User: What surface does this 94-residue minibinder cover on its target, a sporulation protein of the YlmC/YmxH family?

Target: MRFWELSNKDVINCKNGHRLGCVGDLEIDVCKLCITDFYVPTGGKYCGCLGKKSEYKIPVGAVIRIGVDSILVDIDEKKCLVK

Starting binder: HNESLSDEELEAIAIELMDEVISVVRERLAKAKKKKKKGKKKKGTTTLRGIVSVLEAVIEKKYPKMSEKDKKKLVEIFRDVFVEYLWERQKKQN

Computed backbone of the complex, before any changes:
């Protein structure tokens, strides 16, 4: 799967049904040659109530399923939010 | 001076550059560890954006005469090929 394919999928949190956005960046372990986390920018990046450069950092272990149109994750959003 | 490369040629270059880019990133992370970087990731991880920055430096070193348009296309192709490589590798792990 190429990055453009991955980045076009909606990330949805199964815990609450929230659509978190799309993958904007990846964390990569270059020693193991694996992807460790997805970064999903929040809407606050562009505007909104927060007005900050924040994003969700989602470990790949929290991914339940990667479908055609969506990435289903199981996370506590407060614990995944980073700056 | 007008050396335009095809998408296939750029993809072949991107594949060849993967090992060197990985090596440079590993080296930079090892050096950052020794400098005791604060509040940064230190477990041999970095962002894809950080890897692309290393790629850009490698391209300037190895292909200084490549057009800026071809360099930009090479970066885009490399990003896609590299992520696909990692993803397929993770799926096919025993």
């Amino acid at each position: 799967m190429r990055f453009w394919e991955l980045s076009n999928k909606d990330v949805i949190n199964c815990k609450n049904g929230h659509r978190l956005g799309c993958v904007g960046d990846l964390e990569i372990d270059v020693c193991k040659l694996c992807i460790t986390d997805f970064y999903v920018p929040t809407g606050g990046k562009y505007c909104g109530c927060l007005g900050k450069k924040s994003e969700y950092k989602i470990p790949v272990g929290a991914v339940i399923r990667i479908g055609v149109d969506s990435i289903l994750v199981d996370i506590d959003e407060k614990k995944c939010l980073v700056k | 001076h007008n050396e335009s490369l095809s998408d296939e040629e750029l993809e072949a270059i991107a594949i060849e550059l993967m090992d060197e880019v990985i090596s440079v990133v590993r080296e930079r992370l090892a050096k950052a560890k020794k400098k005791k970087k604060k509040g940064k990731k230190k477990k041999g991880t970095t962002t894809l954006r950080g890897i692309v920055s290393v790629l850009e430096a490698v391209i300037e070193k190895k292909y200084p005469k490549m057009s800026e348009k071809d360099k930009k296309k090479l970066v885009e192709i490399f990003r896609d090929v590299f992520v696909e490589y990692l993803w397929e590798r993770q799926k096919k792990q025993n």

Expert: It covers the target's strands and loop from Asp25 to Thr36, plus the N-terminal residues. A short binder strand pairs with the target's backbone, and helices supply the surrounding side chains. All structures and outcomes here are computed predictions, untested by experiment.

User: What is your verdict on the binder replacements E11L and D80N together?

Expert: Neutral; predicted binding is flat. Position 11 makes no lasting contact either way. Asn80 still lies against target Arg2 and adds hydrogen bonds to the Phe3 and Trp4 backbone, without evident benefit. The start remains the running best.

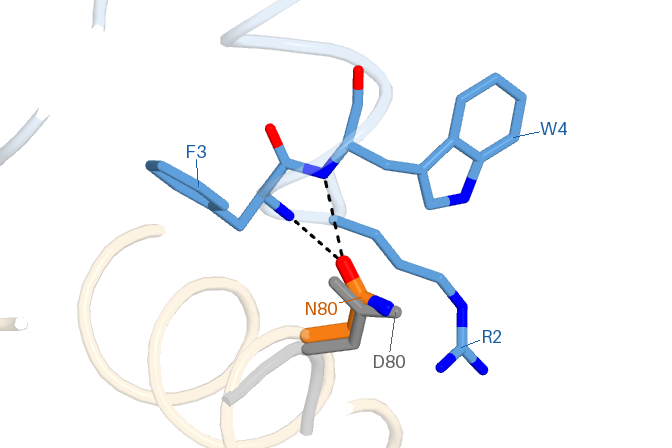
D80N beside target Arg2, Phe3 and Trp4, with the old side chain gray, the new one orange and target residues blue. Here and below, any dashes link polar atoms that lie close in one sampled model; the description keeps to bonds found in a majority of the models.

User: What do K41Q and R89K do to the strength of the complex?

Expert: Nothing notable is predicted. Loop position 41 stays off the interface. Lys89 only grazes target Leu33, losing arginine's packing and hydrogen bond, while binder Tyr85 settles against that leucine, perhaps compensating.

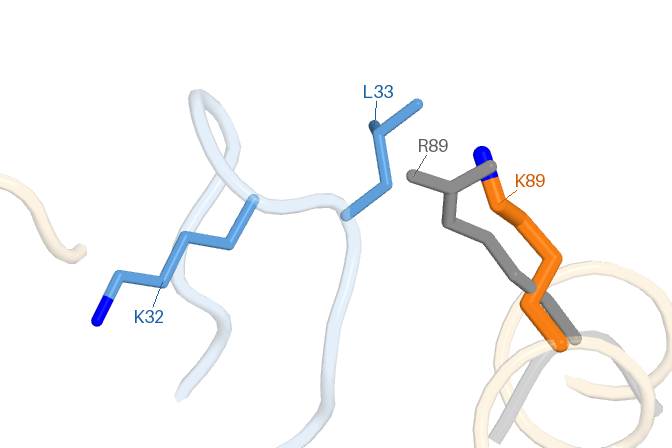
R89K with target Lys32 and Leu33.

User: Would L29Q bind any differently?

Expert: Essentially no differently, as modelled. Leucine and glutamine both just brush target Val30 from the first helix, so there is probably little hydrophobic contact to lose.

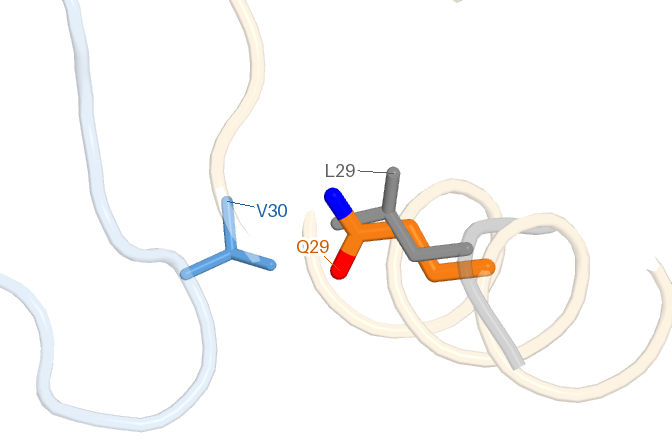
L29Q with target Val30.

User: Does the variant with I59V and W87F outperform the running best?

Expert: Yes, it is predicted to bind better, and both replacements carry forward. Position 59 has no steady target contact. In the third helix, Phe87 keeps target Met1 and Ile35 but trades Phe38 and Ile66 for Leu6. Binder Asp80 and Phe82 gain contacts, while Arg89 and Gln90 lose hydrogen bonds. The smaller ring may seat the helix better, though neither replacement is tested alone.

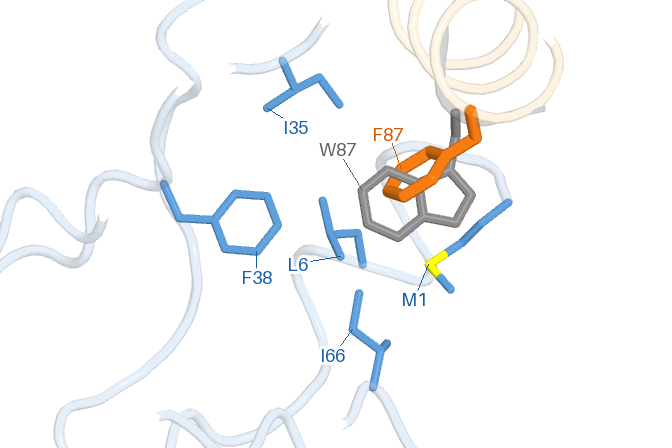
W87F with target Met1, Leu6, Ile35, Phe38 and Ile66.

User: Is T46A worse than this new running best?

Expert: No, its computed binding is equivalent. This strand residue loses a hydrogen bond with target Glu27 but keeps its backbone pairing with Ile28, which alanine can also provide.

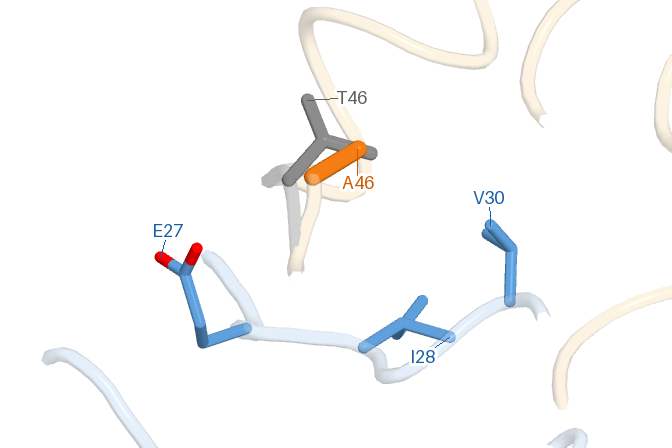
T46A with target Glu27, Ile28 and Val30.

User: How would you judge G44L?

Expert: Neutral; expected binding is level. The loop glycine hardly reaches the target, whereas leucine makes a backbone hydrogen bond with target Val30 and rests against Cys31. These added contacts bring no clear gain, so glycine stays.

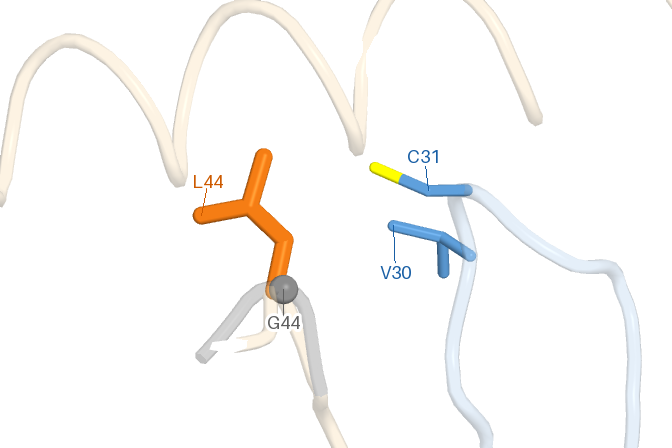
G44L with target Val30 and Cys31.

User: What does R89Y do to the complex?

Expert: It strengthens it in the prediction, and joins the running best. Both side chains lie against target Leu33, and binder Gln90 now hydrogen-bonds to that residue's backbone. An aromatic ring plausibly covers the hydrophobic leucine better than flexible, charged arginine.

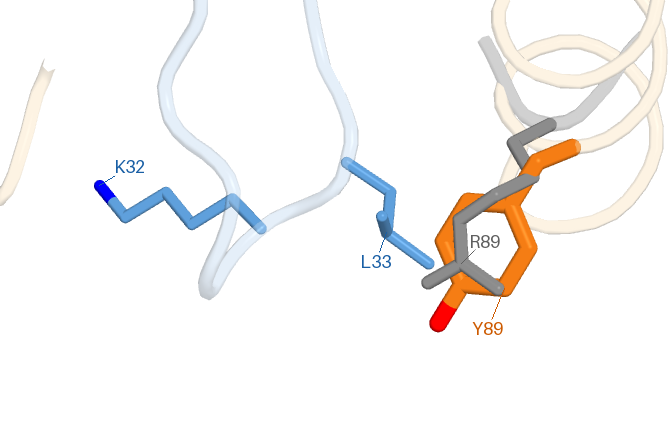
R89Y with target Lys32 and Leu33.

User: Would E84W with L86R change binding?

Expert: Yes, it is predicted to be far weaker. Trp84 gives up glutamate's salt bridge to target Arg2 and backbone bond to Met1. Binder Leu86 nestles among target Ile28, Leu33 and Ile35, but arginine merely skims Leu33. Charge in that hydrophobic patch is a likely cause, although the two effects are not separated.

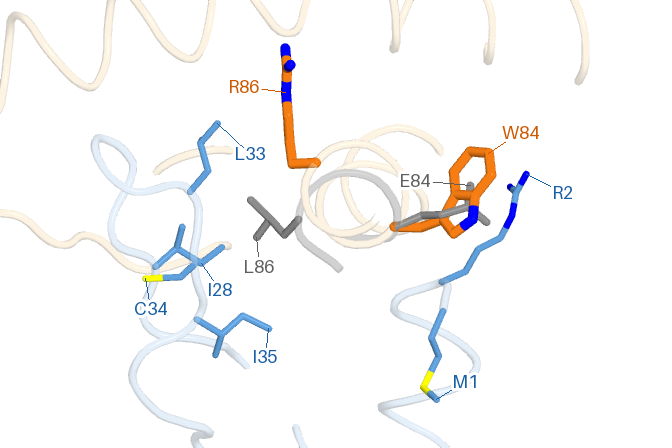
E84W and L86R with target Met1, Arg2, Ile28, Leu33 and Ile35.

User: Does Y85F outperform the running best?

Expert: No, they are predicted to perform alike. Either ring meets target Leu33, suggesting the hydroxyl is dispensable. Binder Gln90 loses its hydrogen bond at no apparent cost.

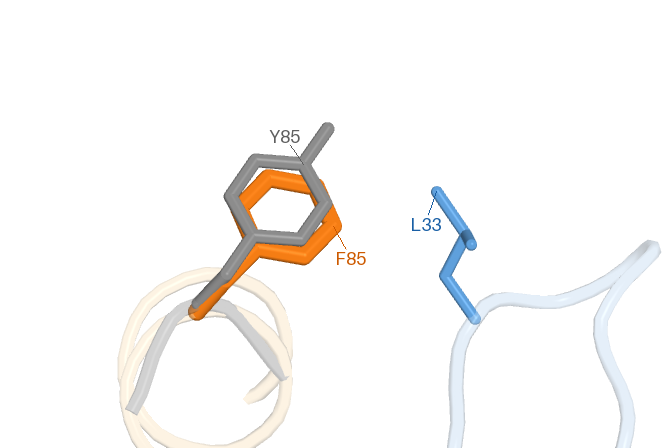
Y85F with target Leu33.

User: Is V83T worse at binding?

Expert: No, it is modelled as equivalent. Threonine, shaped much like valine, keeps the contact with target Phe3 and also reaches Arg2.

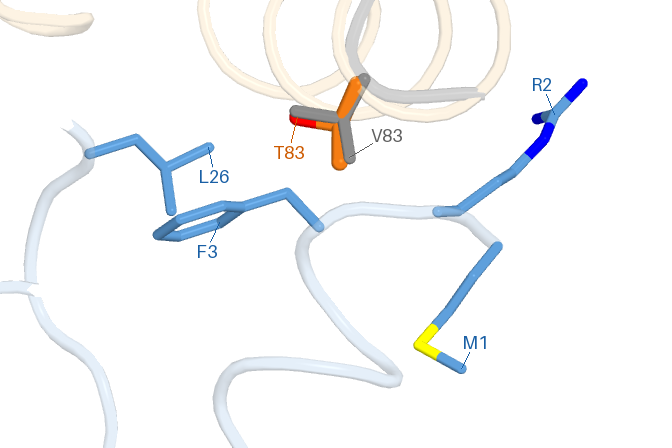
V83T with target Met1, Arg2, Phe3 and Leu26.

User: What is your verdict on T45R combined with V83T?

Expert: Neutral; predicted binding holds steady. On the binder's strand, Arg45 exchanges threonine's hydrogen bond to target Glu27 for a salt bridge to Asp37, possibly an even trade. Thr83 again touches target Arg2 and Phe3.

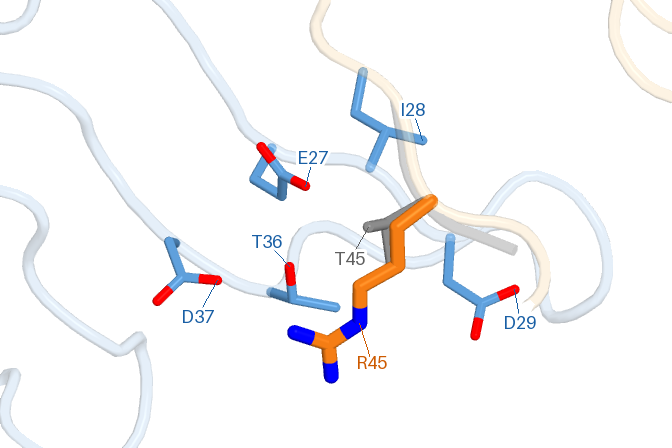
T45R with target Glu27, Asp29, Thr36 and Asp37.

User: What do K41E and E84D do to the complex's strength?

Expert: Nothing notable, by prediction. Position 41 still has no lasting contact. The shorter Asp84 loses the salt bridge to target Arg2 but adds packing and a hydrogen bond with Met1, which may offset it.

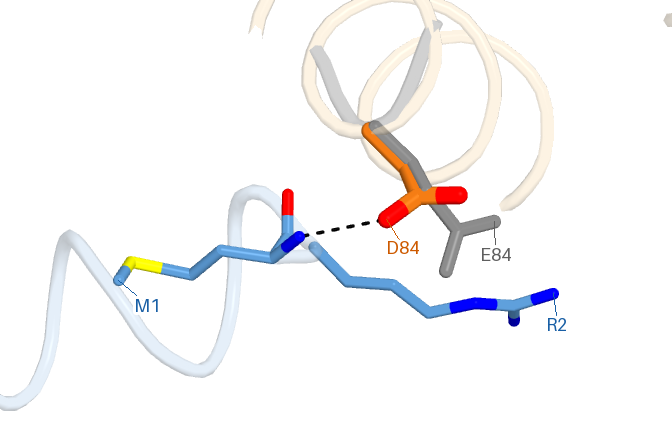
E84D with target Met1 and Arg2.

User: Would D19S bind differently from the running best?

Expert: No real difference is expected. Neither aspartate nor serine at this first-helix position steadily engages the target.

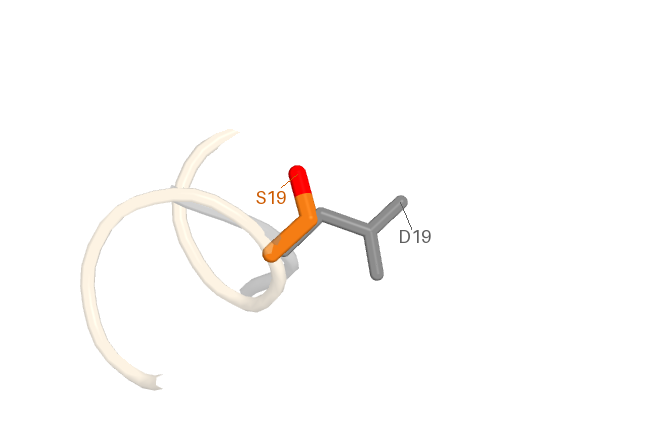
D19S, with no target residue near enough to draw.

User: Does E84D alone outperform the running best?

Expert: No, their computed binding is alike. Aspartate again trades the salt bridge with target Arg2 for more contact with Met1, so that bridge appears replaceable.

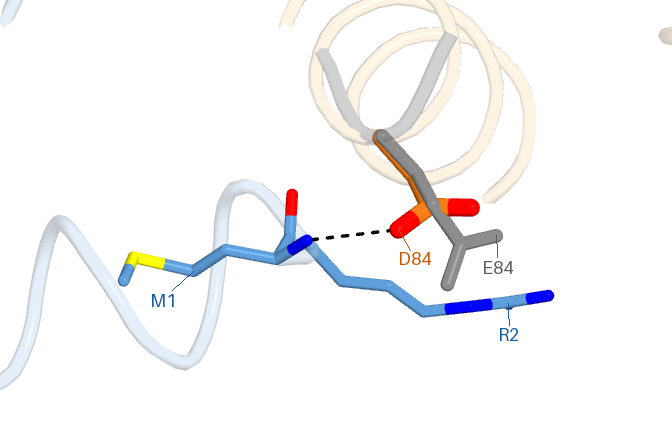
E84D alone with target Met1 and Arg2.

User: Is L48H worse at binding?

Expert: Yes, it is predicted to be far worse. In the second helix, histidine keeps leucine's contacts with target Phe3, Leu26 and Ile28 and its backbone bonds; only binder Asp80's hydrogen bond to target Phe3 disappears. The contacts hardly explain so large a drop, but burying a polar ring among hydrophobic side chains may be costly.

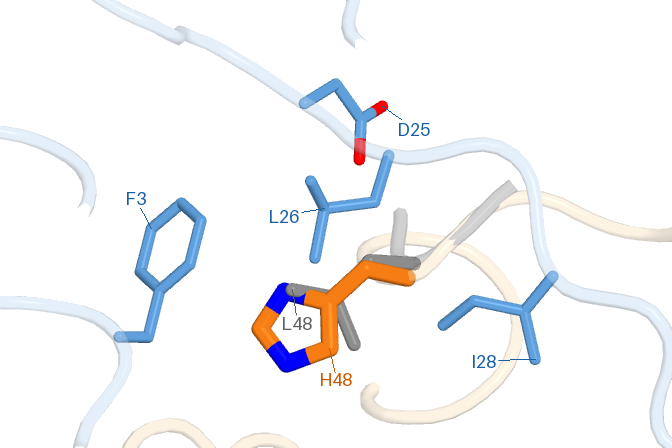
L48H with target Phe3, Asp25, Leu26 and Ile28.

User: How would you rate I22V?

Expert: Neutral; modelled binding is flat. Isoleucine in the first helix rests on target Leu33, while the shorter valine only grazes it and Val30. That contact seems to contribute little.

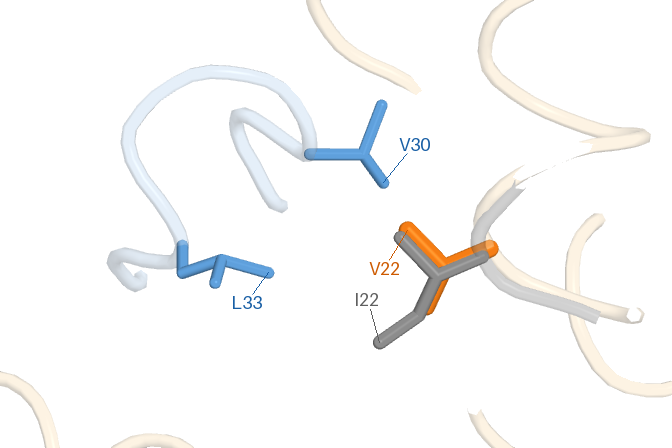
I22V with target Val30 and Leu33.

User: What do I22L and L86F do to the complex?

Expert: They greatly weaken it in the prediction. Leu22 shifts from target Leu33 to Val30. Phe86 keeps target Ile28, Leu33 and Ile35 and adds Cys34. Elsewhere, binder Leu48 loses target Ile28, and binder Glu11 loses its salt bridge to target Arg2. The larger ring may be displacing its neighbours.

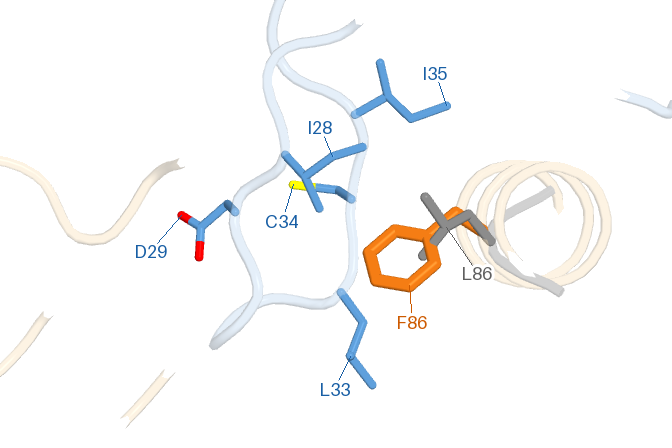
L86F with target Ile28, Leu33, Cys34 and Ile35.

User: Would L86F alone bind differently from the running best?

Expert: Yes, far more weakly, as modelled, so it suffices for a large loss. The ring touches the same target residues, but binder Glu84 and Gln90 lose hydrogen bonds to the target's backbone. Since arginine also features in a much poorer variant, this site probably needs leucine's size as well as its hydrophobicity.

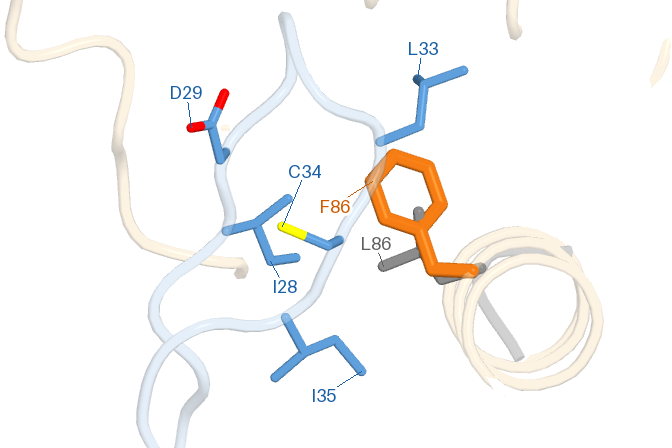
L86F alone with target Ile28, Leu33, Cys34 and Ile35.

User: Which design is best overall?

Expert: The one carrying I59V, W87F and R89Y. It is predicted to bind better than the start, with a confidently modelled interface.

Final binder: HNESLSDEELEAIAIELMDEVISVVRERLAKAKKKKKKGKKKKGTTTLRGIVSVLEAVVEKKYPKMSEKDKKKLVEIFRDVFVEYLFEYQKKQN

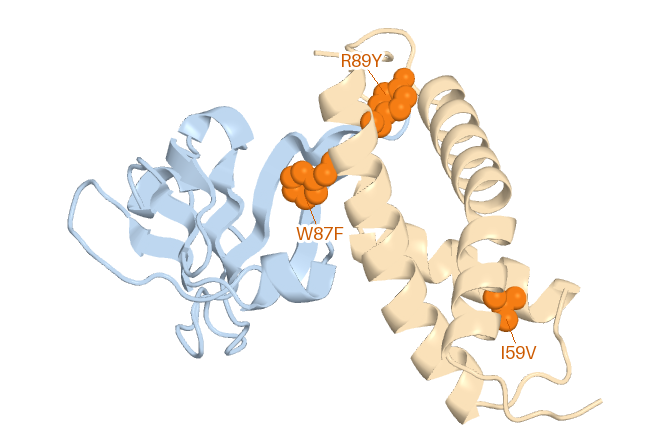
The final complex, with the target pale blue, the binder pale orange and side chains changed from the start as orange spheres.

User: What does this target want from a binder?

Expert: The predictions favor leucines at binder positions 48 and 86, the first against target Phe3, Leu26 and Ile28, the second against target Ile28, Leu33 and Ile35. Backbone hydrogen bonds from binder positions 46 and 48 hold the target's strand alongside them. Tyrosine is favored at 89, over target Leu33, as is phenylalanine at 87, near target Met1 and Ile35, at least together with binder Val59.

The surrounding binder positions are more forgiving: 83 accepts valine or threonine, 84 either acidic residue, and 85 tyrosine or phenylalanine, while new contacts at 44 and 45 bring no clear gain. The predictions argue against a polar ring at 48 and against extra bulk, and probably charge, at 86.